The target is an HxlR-family transcriptional regulator from Nitrosomonadaceae, and the binder is an antibody Fv.

Target sequence: MTKSNQISRSSCPVSCALDILGDKWTLLVVRDLIFFRKRYFGDFQNSPEKIATNTLSDRLKKLEECHLLLRRRDPANARKIIYMPTEKCVDLAPPIMELVRWGAKYVPESNVHENLVQRFEQDPVEFMGEIRLSLRKENEANKE

Starting antibody: VH: QITLKESGPTLVKPTQTLTLTCTFSGFSLRISPGINSWIRQPPGKALEWLASILSDDKKRYNPSLKSRLTVTKDTSKNQVVLTMTNMDPVDTATYYCARIGLGGFGYWGQGTLVTVSS VL: DIQMTQSPSSLSTSVGDRVTITCRASQDIYYYLAWYQQKPGKAPKLLIYDADSLYSGVASRFSGSGSGTDFTFTISSLQPEDVATYFCQQTLEFPLTFGQGTKLEIK

The site combines a patch around Phe35, Phe36 and Arg37 with a largely helical stretch from Asn111 to Glu130. Antibody residues carry H: (heavy) or L: (light) and are numbered sequentially along each chain; target residues have no prefix. All structures and changes in binding come from computation, and none has been checked by experiment.

## Mutant 1

Q: H:Arg60, in CDR-H2, forms a salt bridge with Glu114. True or false: H:Arg60Asn strengthens binding.

A: False; predicted binding gets weaker. No reliable pose emerges, but a short, neutral side chain probably cannot replace the charge pair.

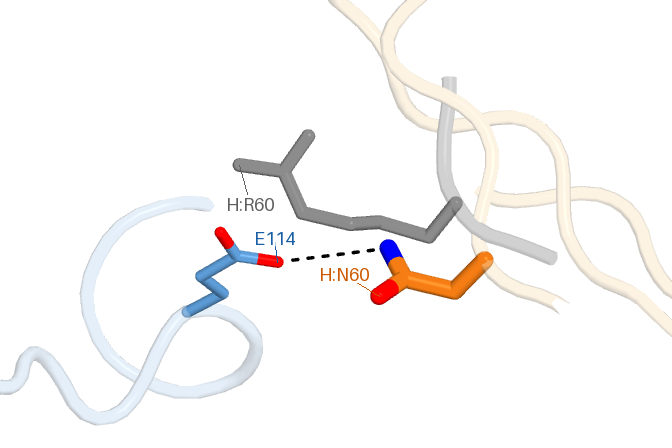
H:Arg60Asn is shown near Glu114, with the old side chain gray, the new one orange and the target blue. Each close-up shows one of several predicted models, with close polar atoms joined by dashes; the text follows the consensus of the predictions, so the two can differ.

## Mutant 2

Q: L:Tyr30, in CDR-L1, rests against Phe36. Is L:Tyr30Thr an upgrade or a downgrade?

A: A large predicted downgrade. Branched threonine may suit this loop poorly, though the pose is too uncertain to show a cause.

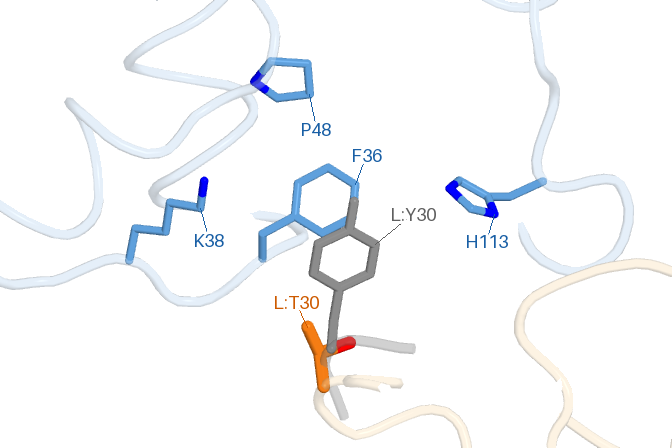
L:Tyr30Thr is shown with Phe36, Lys38, Pro48 and His113.

## Mutant 3

Q: H:Gly101, in CDR-H3, makes no consistent target contact. Is H:Gly101Arg an improvement or a regression?

A: A predicted improvement, and it becomes the current lead. Arginine forms a salt bridge with Glu126, so the gain likely comes from pairing with an acid that glycine cannot reach.

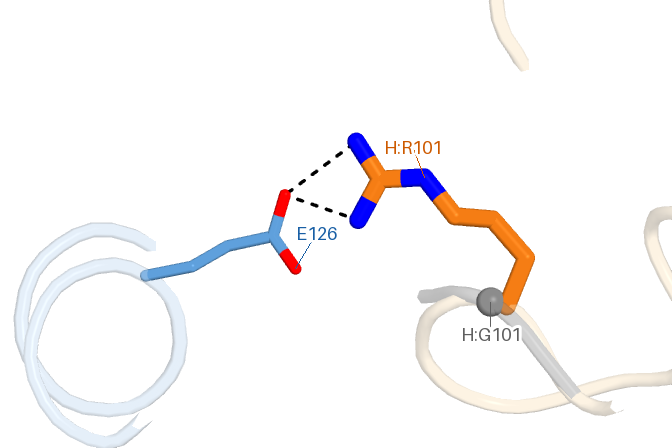
H:Gly101Arg is shown with Glu126.

## Mutant 4

Q: H:Gly103, in CDR-H3, grazes Arg119. Does H:Gly103Tyr compromise binding relative to the current lead?

A: Yes, it is predicted to. The ring lies against Arg119 and Glu130, and L:Tyr32 also meets Arg119, but L:Tyr31 loses its hydrogen bond to the Phe35 backbone. Bulk here may unsettle the neighboring light-chain contacts.

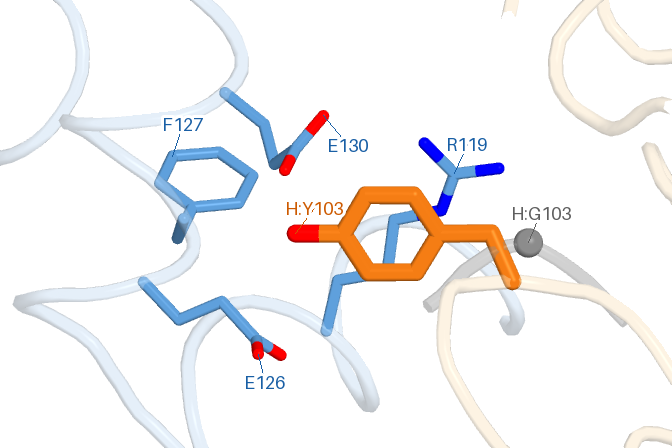
H:Gly103Tyr is shown with Arg119, Glu126, Phe127 and Glu130.

## Mutant 5

Q: L:Tyr31, in CDR-L1, touches Phe35, Phe36 and Arg37 and hydrogen-bonds to the Phe35 backbone. Is L:Tyr31Arg predicted to bind more strongly?

A: No, it is expected to bind more weakly. Arginine hydrogen-bonds to Ser134 but leaves both phenylalanines and lies against Arg37, where the like charges probably repel.

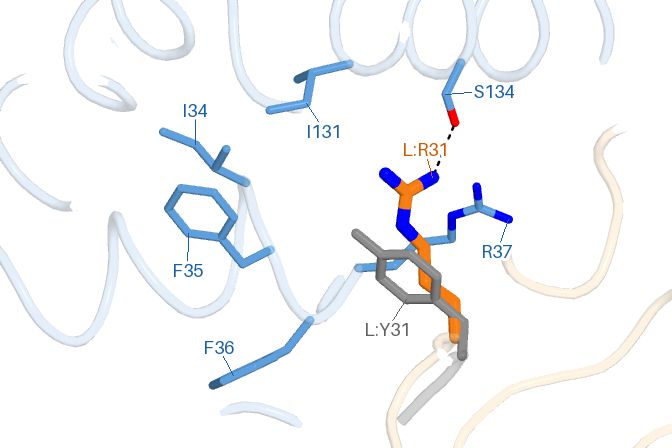
L:Tyr31Arg is shown with Phe35, Phe36, Arg37 and Ser134.

## Mutant 6

Q: H:Gly103 brushes Arg119, while L:Asp52 in CDR-L2 forms a salt bridge with Arg37. True or false: H:Gly103Asp/L:Asp52Tyr strengthens binding.

A: False; computed binding is far weaker, with no dependable pose. Losing the bridge and crowding CDR-H3 are both plausible causes, and this pair cannot separate them.

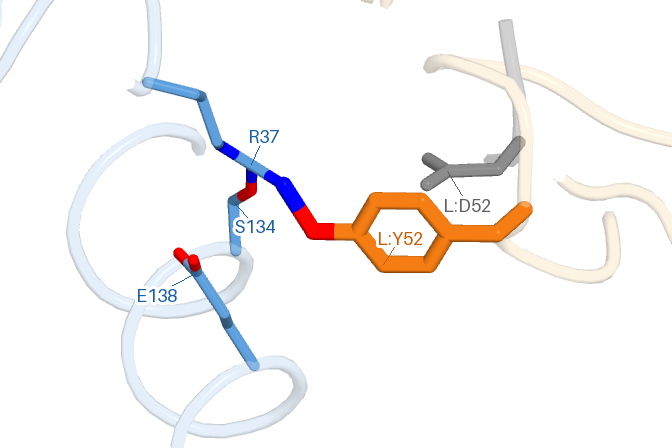
L:Asp52Tyr is shown with Arg37, Ser134 and Glu138.

## Mutant 7

Q: L:Tyr30 contacts Phe36, and the backbone of L:Thr91 in CDR-L3 hydrogen-bonds to Asn115. Is L:Tyr30Met/L:Thr91Val an upgrade or a downgrade?

A: A steep predicted downgrade. The antibody cannot be placed reliably, so the contacts offer no explanation and neither swap can be singled out.

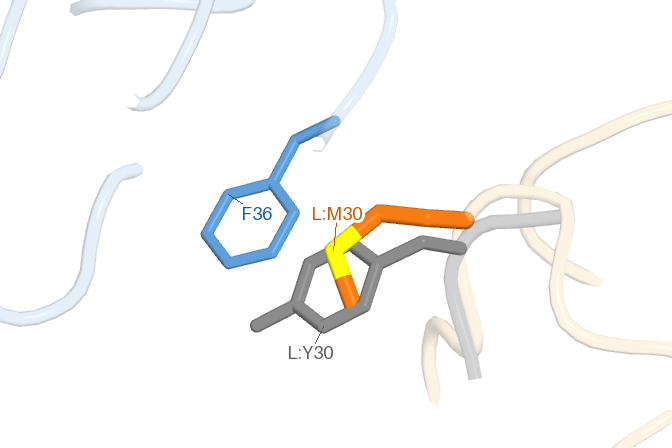
L:Tyr30Met is shown with Phe36.

## Mutant 8

Q: L:Thr91 holds Asn115 through its backbone. Is L:Thr91Tyr an improvement or a regression?

A: Neither; it is modelled on par, and threonine stays. Tyrosine leans on Asn115 while its backbone bonds to His113, and H:Ile100 also settles against Asn115. However, H:Ser55 loses its hydrogen bonds to Gln118, so gains and losses may cancel.

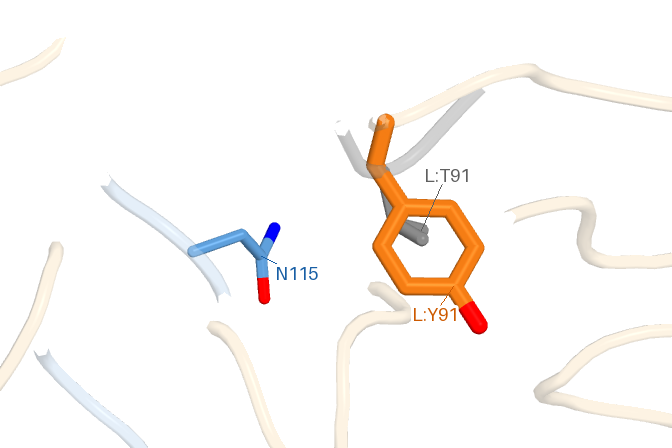
L:Thr91Tyr is shown with Asn115.

## Mutant 9

Q: H:Ile100, in CDR-H3, only skims Asn115 and Gln122. Does H:Ile100Ala compromise binding?

A: No, it is a predicted improvement and joins the current lead. Alanine hardly reaches Gln122, but the backbones of H:Gly103 and L:Leu92 gain hydrogen bonds to Asn115. The smaller side chain may let both loops settle closer, outweighing a new approach between the negative L:Asp50 and Glu130.

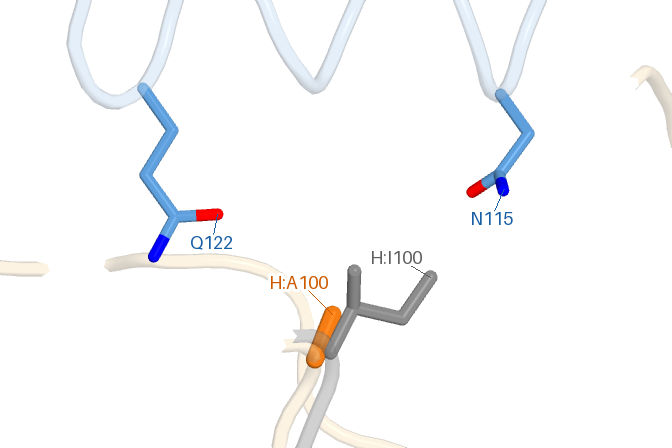
H:Ile100Ala is shown with Asn115 and Gln122.

## Mutant 10

Q: H:Leu102, in CDR-H3, lies across Glu126 and Glu130. Is H:Leu102Gln predicted to bind more strongly?

A: No, modelled binding weakens. Glutamine touches and hydrogen-bonds to Glu130 but leaves Glu126. Glutamate has a nonpolar stem, and covering it with leucine may be worth more than a bond that competes with water.

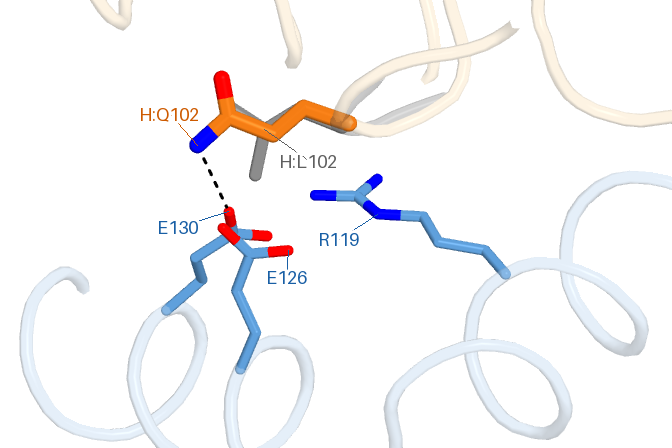
H:Leu102Gln is shown with Arg119, Glu126 and Glu130.

## Mutant 11

Q: H:Arg60 pairs with Glu114, and framework residue L:Tyr49 touches and hydrogen-bonds to Glu130. True or false: H:Arg60Phe/L:Tyr49Trp strengthens binding.

A: False; predicted binding gets weaker. Phenylalanine meets Glu114 and Gln118, and tryptophan meets Glu130, but both polar links vanish, as does the H:Gly103 bond to Asn115. Packing alone seems a poor substitute, though each swap's share is unknown.

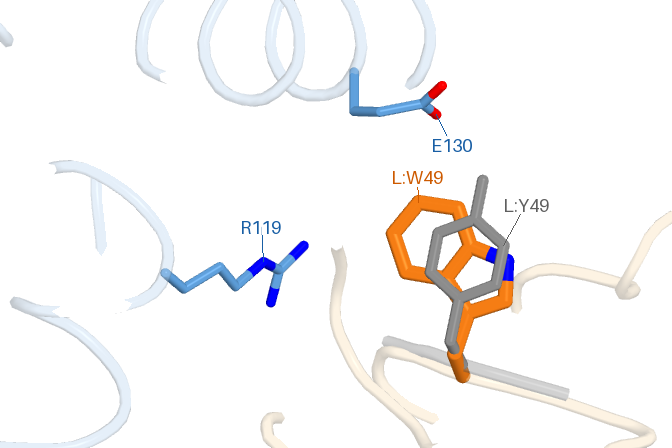
L:Tyr49Trp is shown with Arg119 and Glu130.

## Mutant 12

Q: L:Tyr31 covers Phe35, Phe36 and Arg37, while L:Leu96 in CDR-L3 presses on Asn115. Is L:Tyr31Pro/L:Leu96Tyr an upgrade or a downgrade?

A: A predicted upgrade, and both swaps enter the current lead. Proline keeps Phe36 and Arg37, while the new tyrosine only brushes Asn115. The H:Leu102 backbone now bonds to Asn115, H:Ile35 meets Glu114 and L:Tyr32 meets His113, although H:Leu54 and H:Ser55 release Gln118. Proline may stiffen its loop, or tyrosine may reshape the surroundings of Asn115; the credit belongs to the pair.

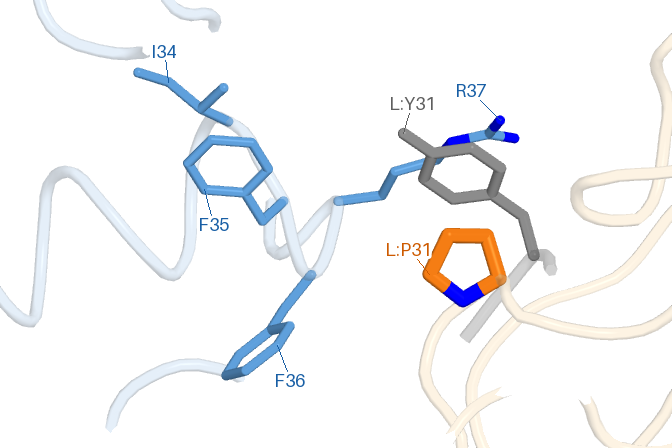
L:Tyr31Pro is shown with Ile34, Phe35, Phe36 and Arg37.

## Mutant 13

Q: H:Leu102 touches Glu126 and bonds through its backbone to Asn115, which H:Gly104 grazes. Is H:Leu102Tyr/H:Gly104Tyr an improvement or a regression?

A: A large predicted regression. The pose shifts: H:Tyr102 keeps the backbone bond but moves onto Gln118, Arg119 and Gln122, while H:Tyr104 skims Arg119. Hydrogen bonds to Gln118 and Gln122 appear, but H:Ile35 and H:Leu54 leave Glu114, and L:Tyr32 loses its packing against Phe35. Together, the rings probably overfill this space.

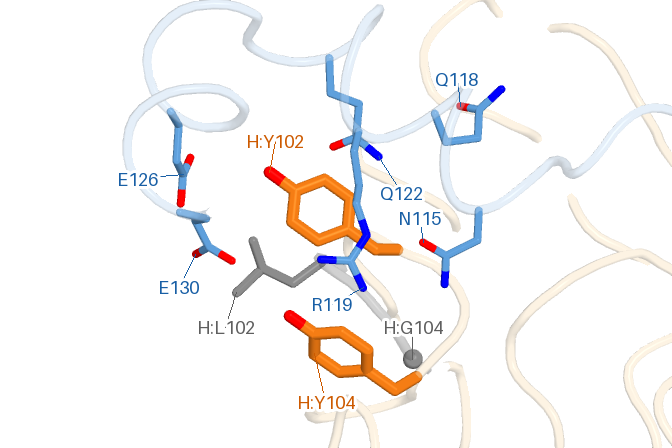
H:Leu102Tyr/H:Gly104Tyr is shown with Asn115, Gln118, Arg119, Gln122, Glu126 and Glu130.

## Mutant 14

Q: H:Arg101 forms a salt bridge with Glu126. Does H:Arg101His compromise binding?

A: Yes, computed binding suffers. Histidine scarcely reaches Glu126, and backbone hydrogen bonds from H:Leu102 to Asn115 and L:Thr91 to His113 disappear. Shorter and mostly neutral, histidine likely lacks the reach and charge this position rewards.

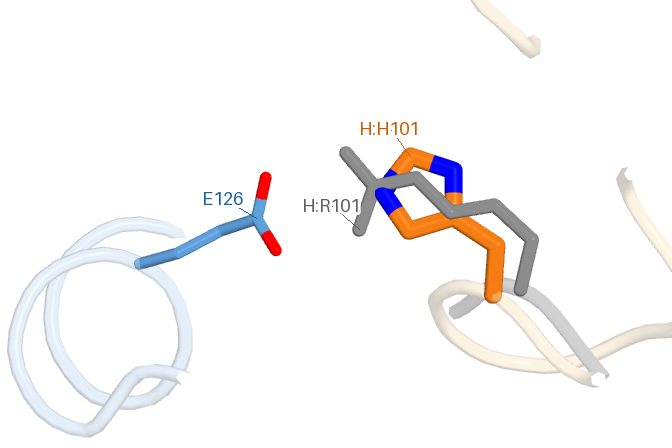
H:Arg101His is shown with Glu126.

## Mutant 15

Q: L:Phe94, in CDR-L3, sits against Glu114. Is L:Phe94Arg predicted to bind more strongly?

A: No, predicted binding is comparable, so phenylalanine stays. Arginine forms a salt bridge with Glu114, which may merely offset the lost packing, since that acid already has H:Arg60 as a partner.

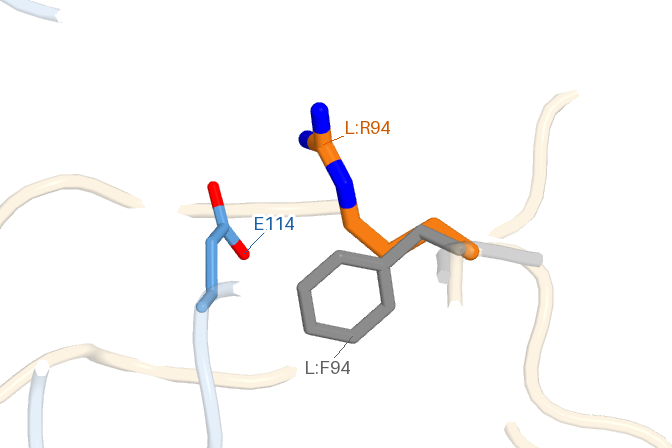
L:Phe94Arg is shown with Glu114.

## Mutant 16

Q: L:Tyr30 now contacts Phe36 and Lys38. True or false: L:Tyr30Gly strengthens binding.

A: False; modelled binding is essentially unchanged, and tyrosine stays. Glycine just grazes Phe36, H:Ile35 leaves Glu114, and the backbone bond to His113 passes from L:Thr91 to L:Leu92. The ring seems dispensable here, perhaps because of the neighboring L:Pro31, though the contacts do not explain why threonine fares so differently.

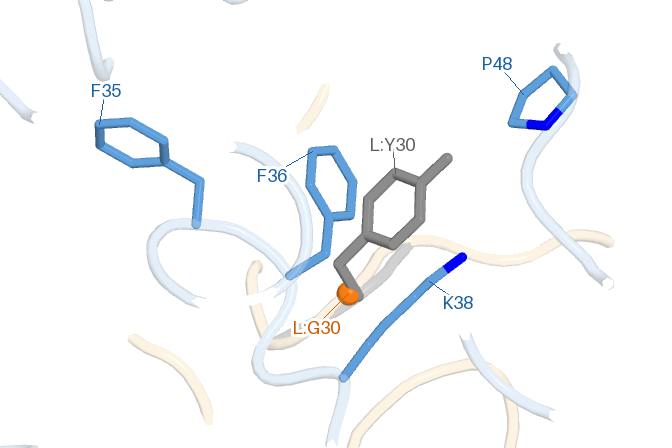
L:Tyr30Gly is shown with Phe35, Phe36, Lys38 and Pro48.

## What the predictions favor

The best design is mutant 12, carrying H:Ile100Ala/H:Gly101Arg/L:Tyr31Pro/L:Leu96Tyr. It is predicted to bind far better than the start, with a confidently modelled interface.

Final sequence: VH: QITLKESGPTLVKPTQTLTLTCTFSGFSLRISPGINSWIRQPPGKALEWLASILSDDKKRYNPSLKSRLTVTKDTSKNQVVLTMTNMDPVDTATYYCARARLGGFGYWGQGTLVTVSS VL: DIQMTQSPSSLSTSVGDRVTITCRASQDIYPYLAWYQQKPGKAPKLLIYDADSLYSGVASRFSGSGSGTDFTFTISSLQPEDVATYFCQQTLEFPYTFGQGTKLEIK

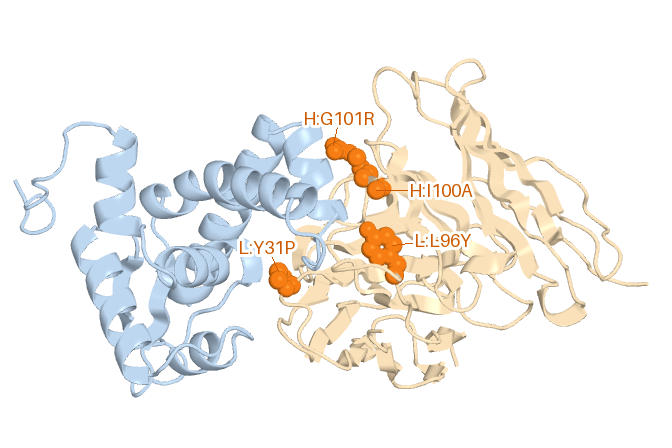
The final complex shows the target in pale blue and the antibody in pale orange, with side chains that differ from the start as orange spheres.

The predictions favor long, positive side chains facing the target's acids: H:Arg101 at Glu126 and H:Arg60 at Glu114. L:Asp50 and L:Asp52 pair with Arg119 and Arg37, and L:Tyr49 bonds to Glu130, though none is tested alone.

In CDR-H3, they favor small alanine at H:100, nonpolar leucine at H:102 and retaining the glycines at H:103 and H:104, apparently so the backbone can reach Asn115. In the light chain, L:Tyr32 covers Phe35, Phe36, His113 and Leu116, and L:Pro31 is favored together with L:Tyr96. L:91 tolerates tyrosine, L:94 arginine, and L:30 glycine in the final background.

The predictions argue against threonine at L:30, positive charge beside Arg37, added aromatic bulk in CDR-H3, and giving up existing salt bridges.